User: Which surface of elongation factor 1-beta from Pyrobaculum calidifontis does this antibody Fv cover?

Target: MSAEVALVYRVLPESVEVDVEKLKEAIVNRLAPKYKVDKVEVEEIGFGIKALRFYIRMPESDEYSSDEVEEILRSVEGVGGFELEYFSRLSF

Starting design: VH: QVQLVQSGAEVKKPGASVKVSCKAFGYTFTKSWMHWVRQAPGQGLEWVGWIRGKSGGTNYAQKFQGRVTMTRDTSISTAYMELSRLRSDDTAVYYCARTRGYGNDLDIWGQGTMVTVSS VL: DIQMTQSPSSVSASVGDRVTIACRASESILFNLNWYQQRPGKAPQLLIYAANKLGSGVPSRFSGSGSGTDFTLTINSLQPEDFATYYCQQGLSVRLTFGGGTKLEIK

The predicted pose of the binder on its target:
Amino acid sequence: MSAEVALVYRVLPESVEVDVEKLKEAIVNRLAPKYKVDKVEVEEIGFGIKALRFYIRMPESDEYSSDEVEEILRSVEGVGGFELEYFSRLSF
Amino acid sequence: QVQLVQSGAEVKKPGASVKVSCKAFGYTFTKSWMHWVRQAPGQGLEWVGWIRGKSGGTNYAQKFQGRVTMTRDTSISTAYMELSRLRSDDTAVYYCARTRGYGNDLDIWGQGTMVTVSS
Amino acid sequence: DIQMTQSPSSVSASVGDRVTIACRASESILFNLNWYQQRPGKAPQLLIYAANKLGSGVPSRFSGSGSGTDFTLTINSLQPEDFATYYCQQGLSVRLTFGGGTKLEIK
């Protein structure tokens, strides 16, 4: 069994007009073949603004990196910004 | 053997800048993150920030936003921390220390660099 | 930021004693708690990671326990070389924070 890493990214849509459910689906689809999304939370910020929090899992190996996750996030239309909030090894 | 070797002690006047280097030996620099931690005389440890070895992405403690810049040169496995607009309470030993991959433990520390800020 | 509180700030003990040091986080950090030893005039060294796992080359008289917000470092059968300051550090947040330190003085 390989060690795994959890990454938690908070993503903001580029505008209030972005459909956050479609944005969520687009991000999961771009990640999912290689990076596993365990959960996505919707955070109400106020004034119609919603943020998405992605709980992402990857093996701890050279093939996988938080830098690549960030490249994927930048590639998705409708992403306004993101930040890595937490990361942790999932070893027991 | 895994080792971090820092540049020598610095004496600076208030308002100046200092740039401390940290050269890594014995591991793949781009697979780890470099942290900077300082310690004023007789005081505890204070985290300054980190830089990703591979991408150069940074994160700084709020206290240092706007005054600290961290860089690295992957070709020589060296990280740098520059602190500007120095004041007397910046007098401290500055350590570099790494995390392994996506670990959060600082398993290897440099020897420390004393920075003294006095008029 | 997640704040880390250590107690006591100092402790005096004799060689052979058992010593415990407490560390508390302002919110749950799960098992993402590390301990460091700093001997006078030296850089810190990793002792314990992931709350209870020994760092490389660390003697078995050191142990860590706890999860969530409350953590303990225990030194069994205190040795003269254990005279040092001990720090806890949370690693859950991308911005690390340290406890204030506990100075262990040997009589």

Reply: It covers a strand from Leu84 to Arg89, a loop around Asp62, and a helix bearing Asp67 and Glu70. All structures and binding outcomes here are computed, not measured. H: and L: mark the binder's heavy and light chains, each numbered sequentially; target residues have no prefix. The starting design is the current lead.

User: Take H:arginine 100 to lysine, L:glutamate 27 to arginine and L:serine 93 to methionine. H:Arg100 makes a backbone hydrogen bond to Arg89, L:Glu27 grazes Tyr86, and L:Ser93 rests against it. Does this candidate outperform the current lead?

Reply: No, they are predicted to perform alike, so the lead stays. H:Lys100 keeps the backbone bond, which presumably doesn't require arginine. L:Arg27 has no steady contact, and L:Met93 only brushes Glu85 and Tyr86.

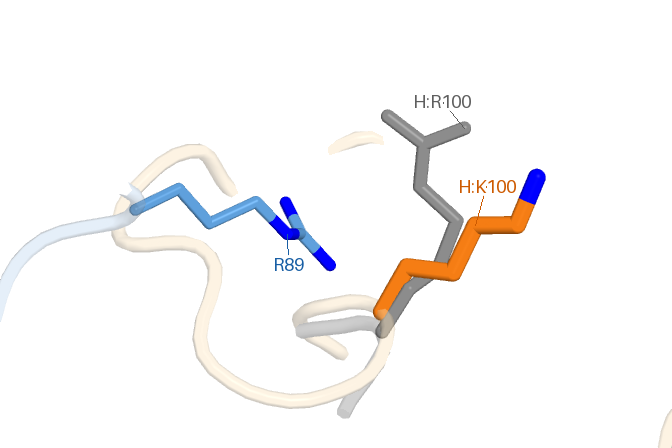
H:arginine 100 to lysine beside Arg89, with the old side chain gray, the new one orange and target residues blue. Here and below, any dashes link polar atoms that lie close in one sampled model; the discussion ignores those that don't recur across predictions.

User: I only have budget for improvements. Does H:arginine 52 to methionine qualify? The arginine hydrogen-bonds to Ser66 and forms salt bridges with Asp67 and Glu70.

Reply: It doesn't; predicted binding falls sharply, and no reliable pose emerges. Methionine is long but neutral, so it probably leaves both helix carboxylates without their partner.

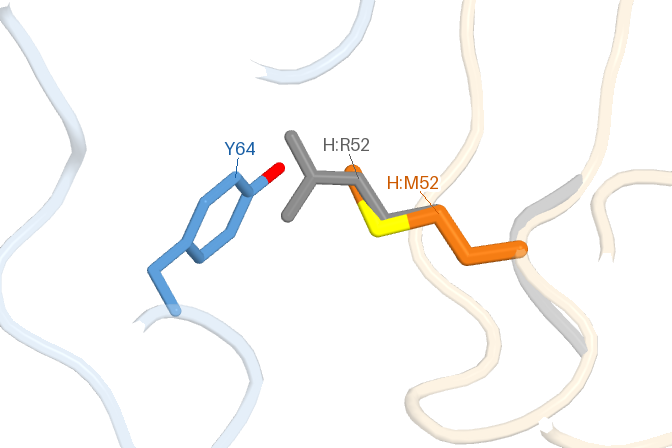
H:arginine 52 to methionine near Tyr64, with the old binder overlaid on the new pose.

User: H:Asp105 forms a salt bridge with Arg89. How would H:aspartate 105 to glutamine change engagement?

Reply: It greatly weakens modelled engagement. The binder can't be placed with confidence, plausibly because an amide lacks the negative charge that complements Arg89.

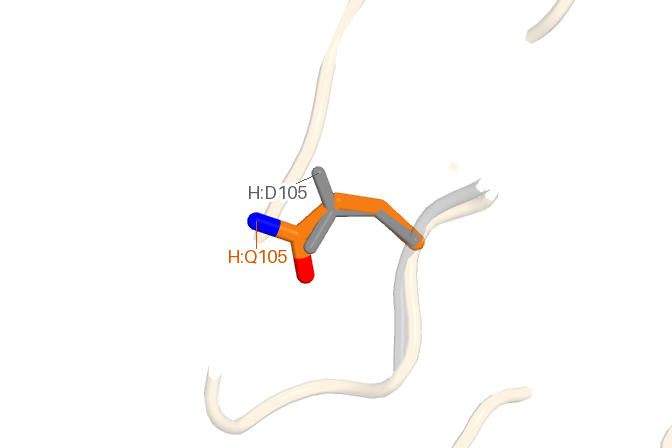
H:aspartate 105 to glutamine, with the old binder overlaid on the new pose.

User: L:Leu92 lies against Tyr86. If I drop L:leucine 92 to glutamate from the panel, do I miss a better binder?

Reply: Probably not; computed binding seems to decline. L:Glu92 hydrogen-bonds to Tyr86 and Ser88, but these bonds may not repay the lost hydrophobic packing and the cost of taking a charge out of water.

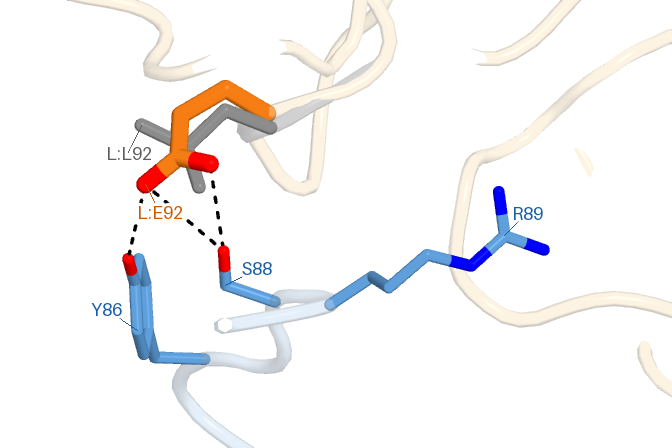
L:leucine 92 to glutamate, overlaid near Tyr86, Ser88 and Arg89.

User: Back at the residue that holds Ser66, Asp67 and Glu70, is H:arginine 52 to glutamine likely to strengthen binding?

Reply: No, it is expected to weaken it severely, and the pose is uncertain. Glutamine can donate hydrogen bonds, so polarity alone seems insufficient without arginine's charge and reach.

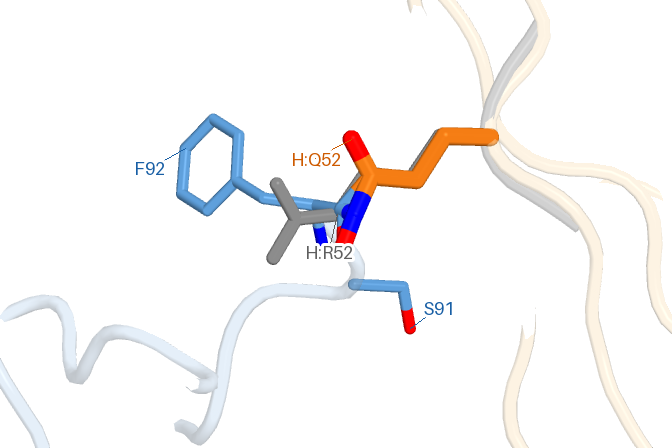
H:arginine 52 to glutamine, overlaid near Ser91 and Phe92.

User: I'm deciding whether to order L:glycine 91 to phenylalanine. The glycine just grazes Phe87. Does this candidate bind better or worse?

Reply: Neither, the prediction is about the same, and the lead is unchanged. The new ring also only grazes Phe87. The pose shifts, with H:Lys54 gaining a salt bridge to Glu71 while H:Lys31 loses one to Asp62, so gains and losses may cancel.

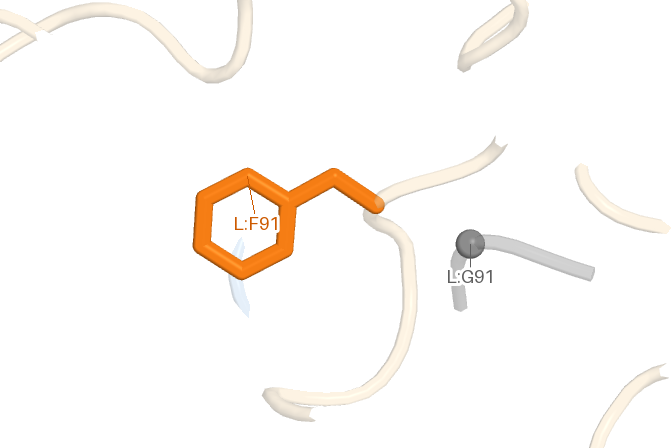
A close-up of L:glycine 91 to phenylalanine.

User: Consider H:arginine 52 to leucine, H:tyrosine 102 to histidine and H:aspartate 105 to glutamate. H:Arg52 and H:Asp105 supply salt bridges. H:Tyr102 sits against Val5, Leu7, Met58, Ser65 and Ser66, and hydrogen-bonds to Glu60 and Ser66. Does this outperform the current lead?

Reply: No, it is predicted to underperform badly, with no dependable pose. Losing the charge of H:Arg52 could suffice, judging by its single replacements, so the other two changes can't be assessed.

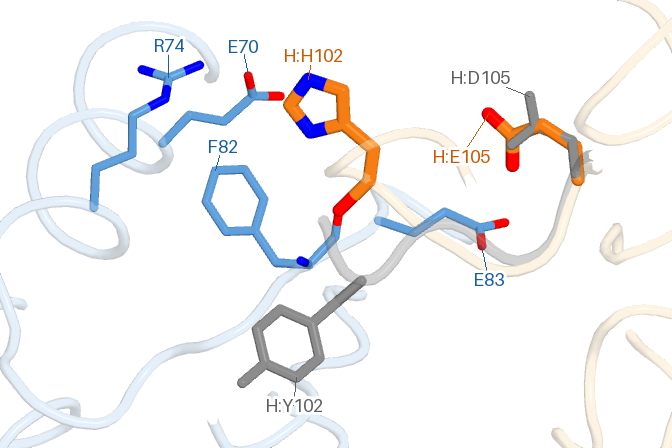
H:tyrosine 102 to histidine and H:aspartate 105 to glutamate, overlaid near Glu70, Arg74, Phe82 and Glu83.

User: Does H:tyrosine 102 to serine, with H:aspartate 105 to tyrosine and L:valine 94 to tryptophan, qualify for my budget? The first two contact the Met58 patch and Arg89 respectively. L:Val94 lies along Leu84 to Phe87, bonding backbone to backbone with Glu85.

Reply: It doesn't; computed binding drops steeply, and the placement is unreliable. Lost aromatic packing, a missing salt bridge and crowding at the strand could each contribute.

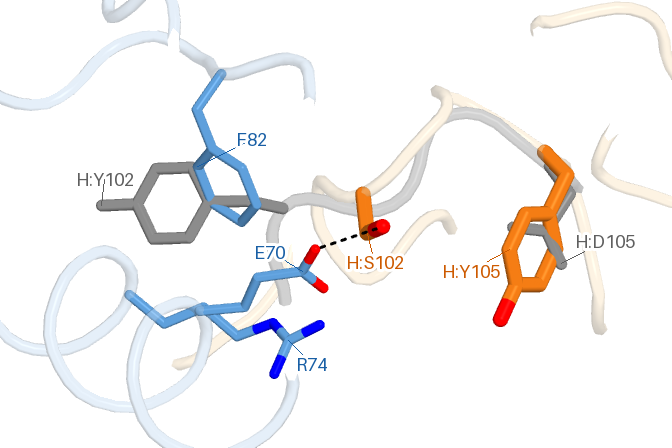
H:tyrosine 102 to serine and H:aspartate 105 to tyrosine, overlaid near Glu70, Arg74 and Phe82.

User: How would H:aspartate 105 to serine, again replacing Arg89's partner, change engagement?

Reply: It weakens predicted engagement, though less than glutamine does. H:Ser105 makes no lasting contact, and H:Arg100 loses its backbone bond to Arg89. A small neutral side chain apparently can't stand in for the acid.

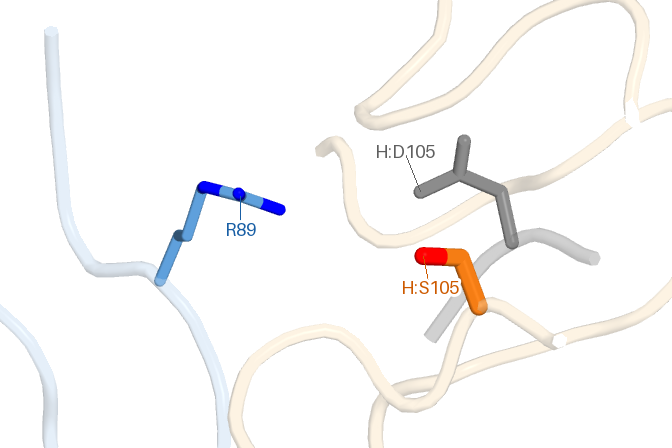
H:aspartate 105 to serine beside Arg89.

User: Another candidate combines H:tryptophan 33 to phenylalanine, L:lysine 53 to tryptophan and L:leucine 92 to phenylalanine. H:Trp33 rests on Phe87, L:Lys53 brushes Phe92, and L:Leu92 meets Tyr86. Would dropping it mean missing a better binder?

Reply: No, drop it; modelled binding is far worse. Without a trustworthy pose, contacts can't explain the loss or say which replacement causes it.

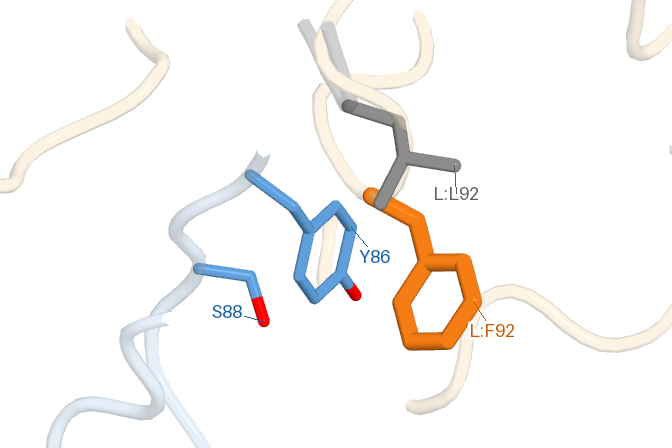
L:leucine 92 to phenylalanine beside Tyr86 and Ser88.

User: What about H:glycine 101 to glutamine, L:phenylalanine 31 to isoleucine and L:leucine 92 to tyrosine? H:Gly101 hardly reaches Glu60 and Arg89, L:Phe31 has no stable contact, and L:Leu92 leans on Tyr86. Is this likely to strengthen binding?

Reply: Yes, the predicted gain is large, and this becomes the current lead. H:Gln101 hydrogen-bonds to the backbone of Asp62 and Tyr64 and rests against Ser65. L:Ile31 meets Arg89 and Ser91, while L:Tyr92 covers Tyr86 and Ser88 and bonds backbone to backbone with Phe87. Gripping loop and strand together probably outweighs losses such as the H:Lys31 salt bridge, though no single replacement can take the credit.

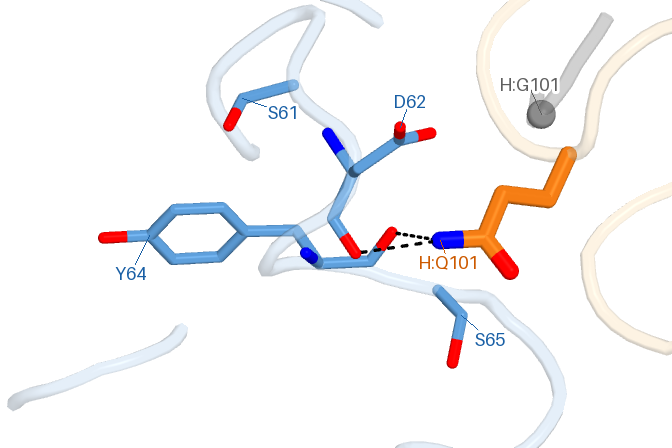
H:glycine 101 to glutamine, overlaid near Ser61, Asp62, Tyr64 and Ser65.

User: I might order L:alanine 50 to glutamine with L:tyrosine 92 to valine and L:valine 94 to tyrosine. L:Ala50 skims Arg89, while the other two lie along the strand and bond to its backbone. Is this better or worse than the current lead?

Reply: Much worse; expected binding drops and no convincing pose remains. Exchanging the large and small side chains may spoil the fit along the strand, although the glutamine could also matter.

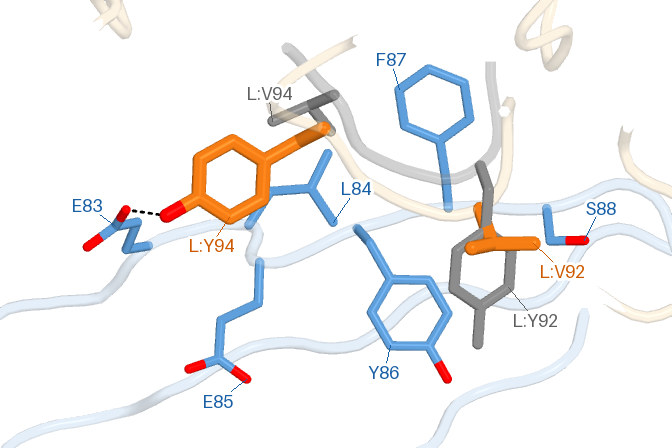
L:valine 94 to tyrosine and L:tyrosine 92 to valine beside the stretch from Glu83 to Ser88.

User: In the current lead, H:Tyr102 sits against Glu60, Ser61 and Asp62. Does H:tyrosine 102 to histidine alone outperform it?

Reply: Yes, it outperforms in the prediction and is carried forward. H:His102 stays against Glu60 and Ser61 and hydrogen-bonds to the backbone of Ser61 and Tyr64. A smaller ring with polar nitrogens seems to suit this loop.

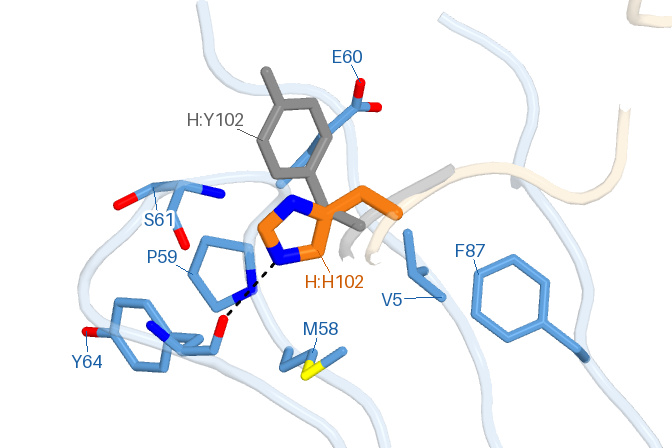
H:tyrosine 102 to histidine among target residues including Met58, Glu60, Ser61 and Tyr64.

User: Does H:glycine 57 to arginine, with H:aspartate 105 to glutamate and L:glycine 91 to alanine, earn a place in my budget? H:Gly57 has no steady contact, H:Asp105 now scarcely reaches Arg89, and L:Gly91 grazes Phe87.

Reply: It qualifies; predicted binding rises slightly, making this the current lead. H:Arg57 forms a salt bridge with Glu70, lies against Phe82 and hydrogen-bonds to its backbone. H:Glu105 restores the Arg89 salt bridge, probably through its extra length, while L:Ala91 still only grazes Phe87. The charge pairs may explain the gain, but their shares can't be separated.

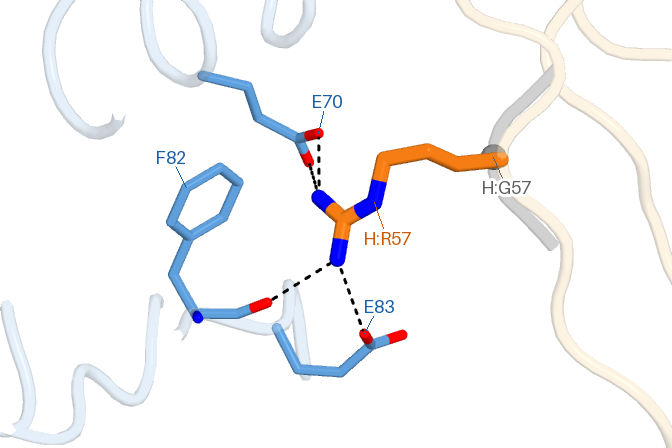
H:glycine 57 to arginine beside Glu70, Phe82 and Glu83.

User: How would H:arginine 52 to lysine, H:lysine 54 to arginine and H:glutamine 101 to isoleucine change engagement? H:Arg52 now bonds to Tyr9 as well as Ser66, Asp67 and Glu70. H:Lys54 touches Asp67 and pairs with Glu71, and H:Gln101 holds the loop backbone.

Reply: They weaken computed engagement, so the lead stays. The salt bridges survive, but H:Lys52 lacks the Tyr9 bond and H:Ile101 merely brushes Asp62. The lost hydrogen bonds are a likely cause, though no replacement is isolated.

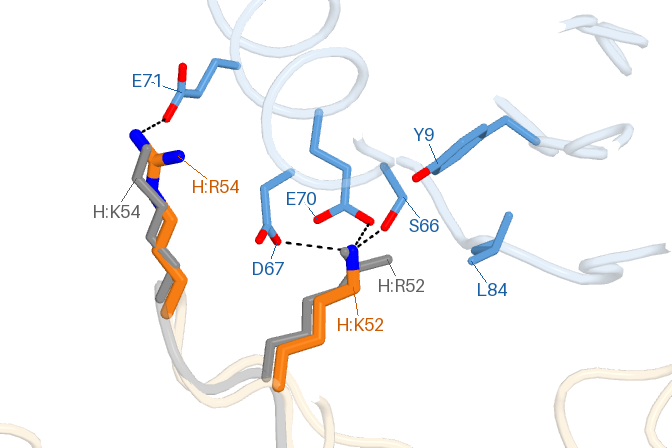
H:arginine 52 to lysine and H:lysine 54 to arginine near Tyr9, Ser66, Asp67, Glu70 and Glu71.

User: Which candidate ranks highest overall?

Reply: This one: VH: QVQLVQSGAEVKKPGASVKVSCKAFGYTFTKSWMHWVRQAPGQGLEWVGWIRGKSGRTNYAQKFQGRVTMTRDTSISTAYMELSRLRSDDTAVYYCARTRQHGNELDIWGQGTMVTVSS VL: DIQMTQSPSSVSASVGDRVTIACRASESILINLNWYQQRPGKAPQLLIYAANKLGSGVPSRFSGSGSGTDFTLTINSLQPEDFATYYCQQAYSVRLTFGGGTKLEIK

It carries H:Arg57, H:Gln101, H:His102, H:Glu105, L:Ile31, L:Ala91 and L:Tyr92. Its interface is confidently modelled, and its predicted binding is far better than the starting design's.

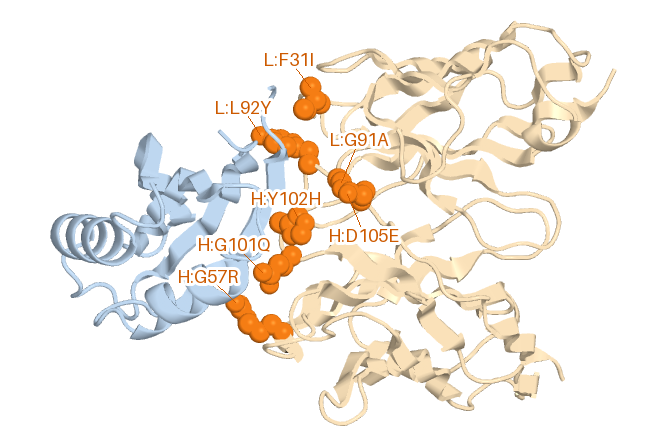
The whole final complex, with the target pale blue, the binder pale orange and side chains that differ from the start as orange spheres.

User: What does this target want from a binder?

Reply: The predictions favor positive charges facing the acidic helix, above all H:Arg52, supported by H:Lys54 and H:Arg57, and an acid at H:105 opposite Arg89. At the loop they favor hydrogen-bonding side chains, as in H:Gln101 and H:His102. Along the strand they favor hydrophobic packing from H:Trp33, L:Ile31, L:Tyr92 and L:Val94, with the last two also bonding to its backbone. Several of these preferences rest only on contacts and combined replacements.

They argue against neutral residues at H:52 or H:105, and probably against an acid at L:92. More tentatively, they disfavor a bulky aromatic at L:94 and giving up the amide at H:101.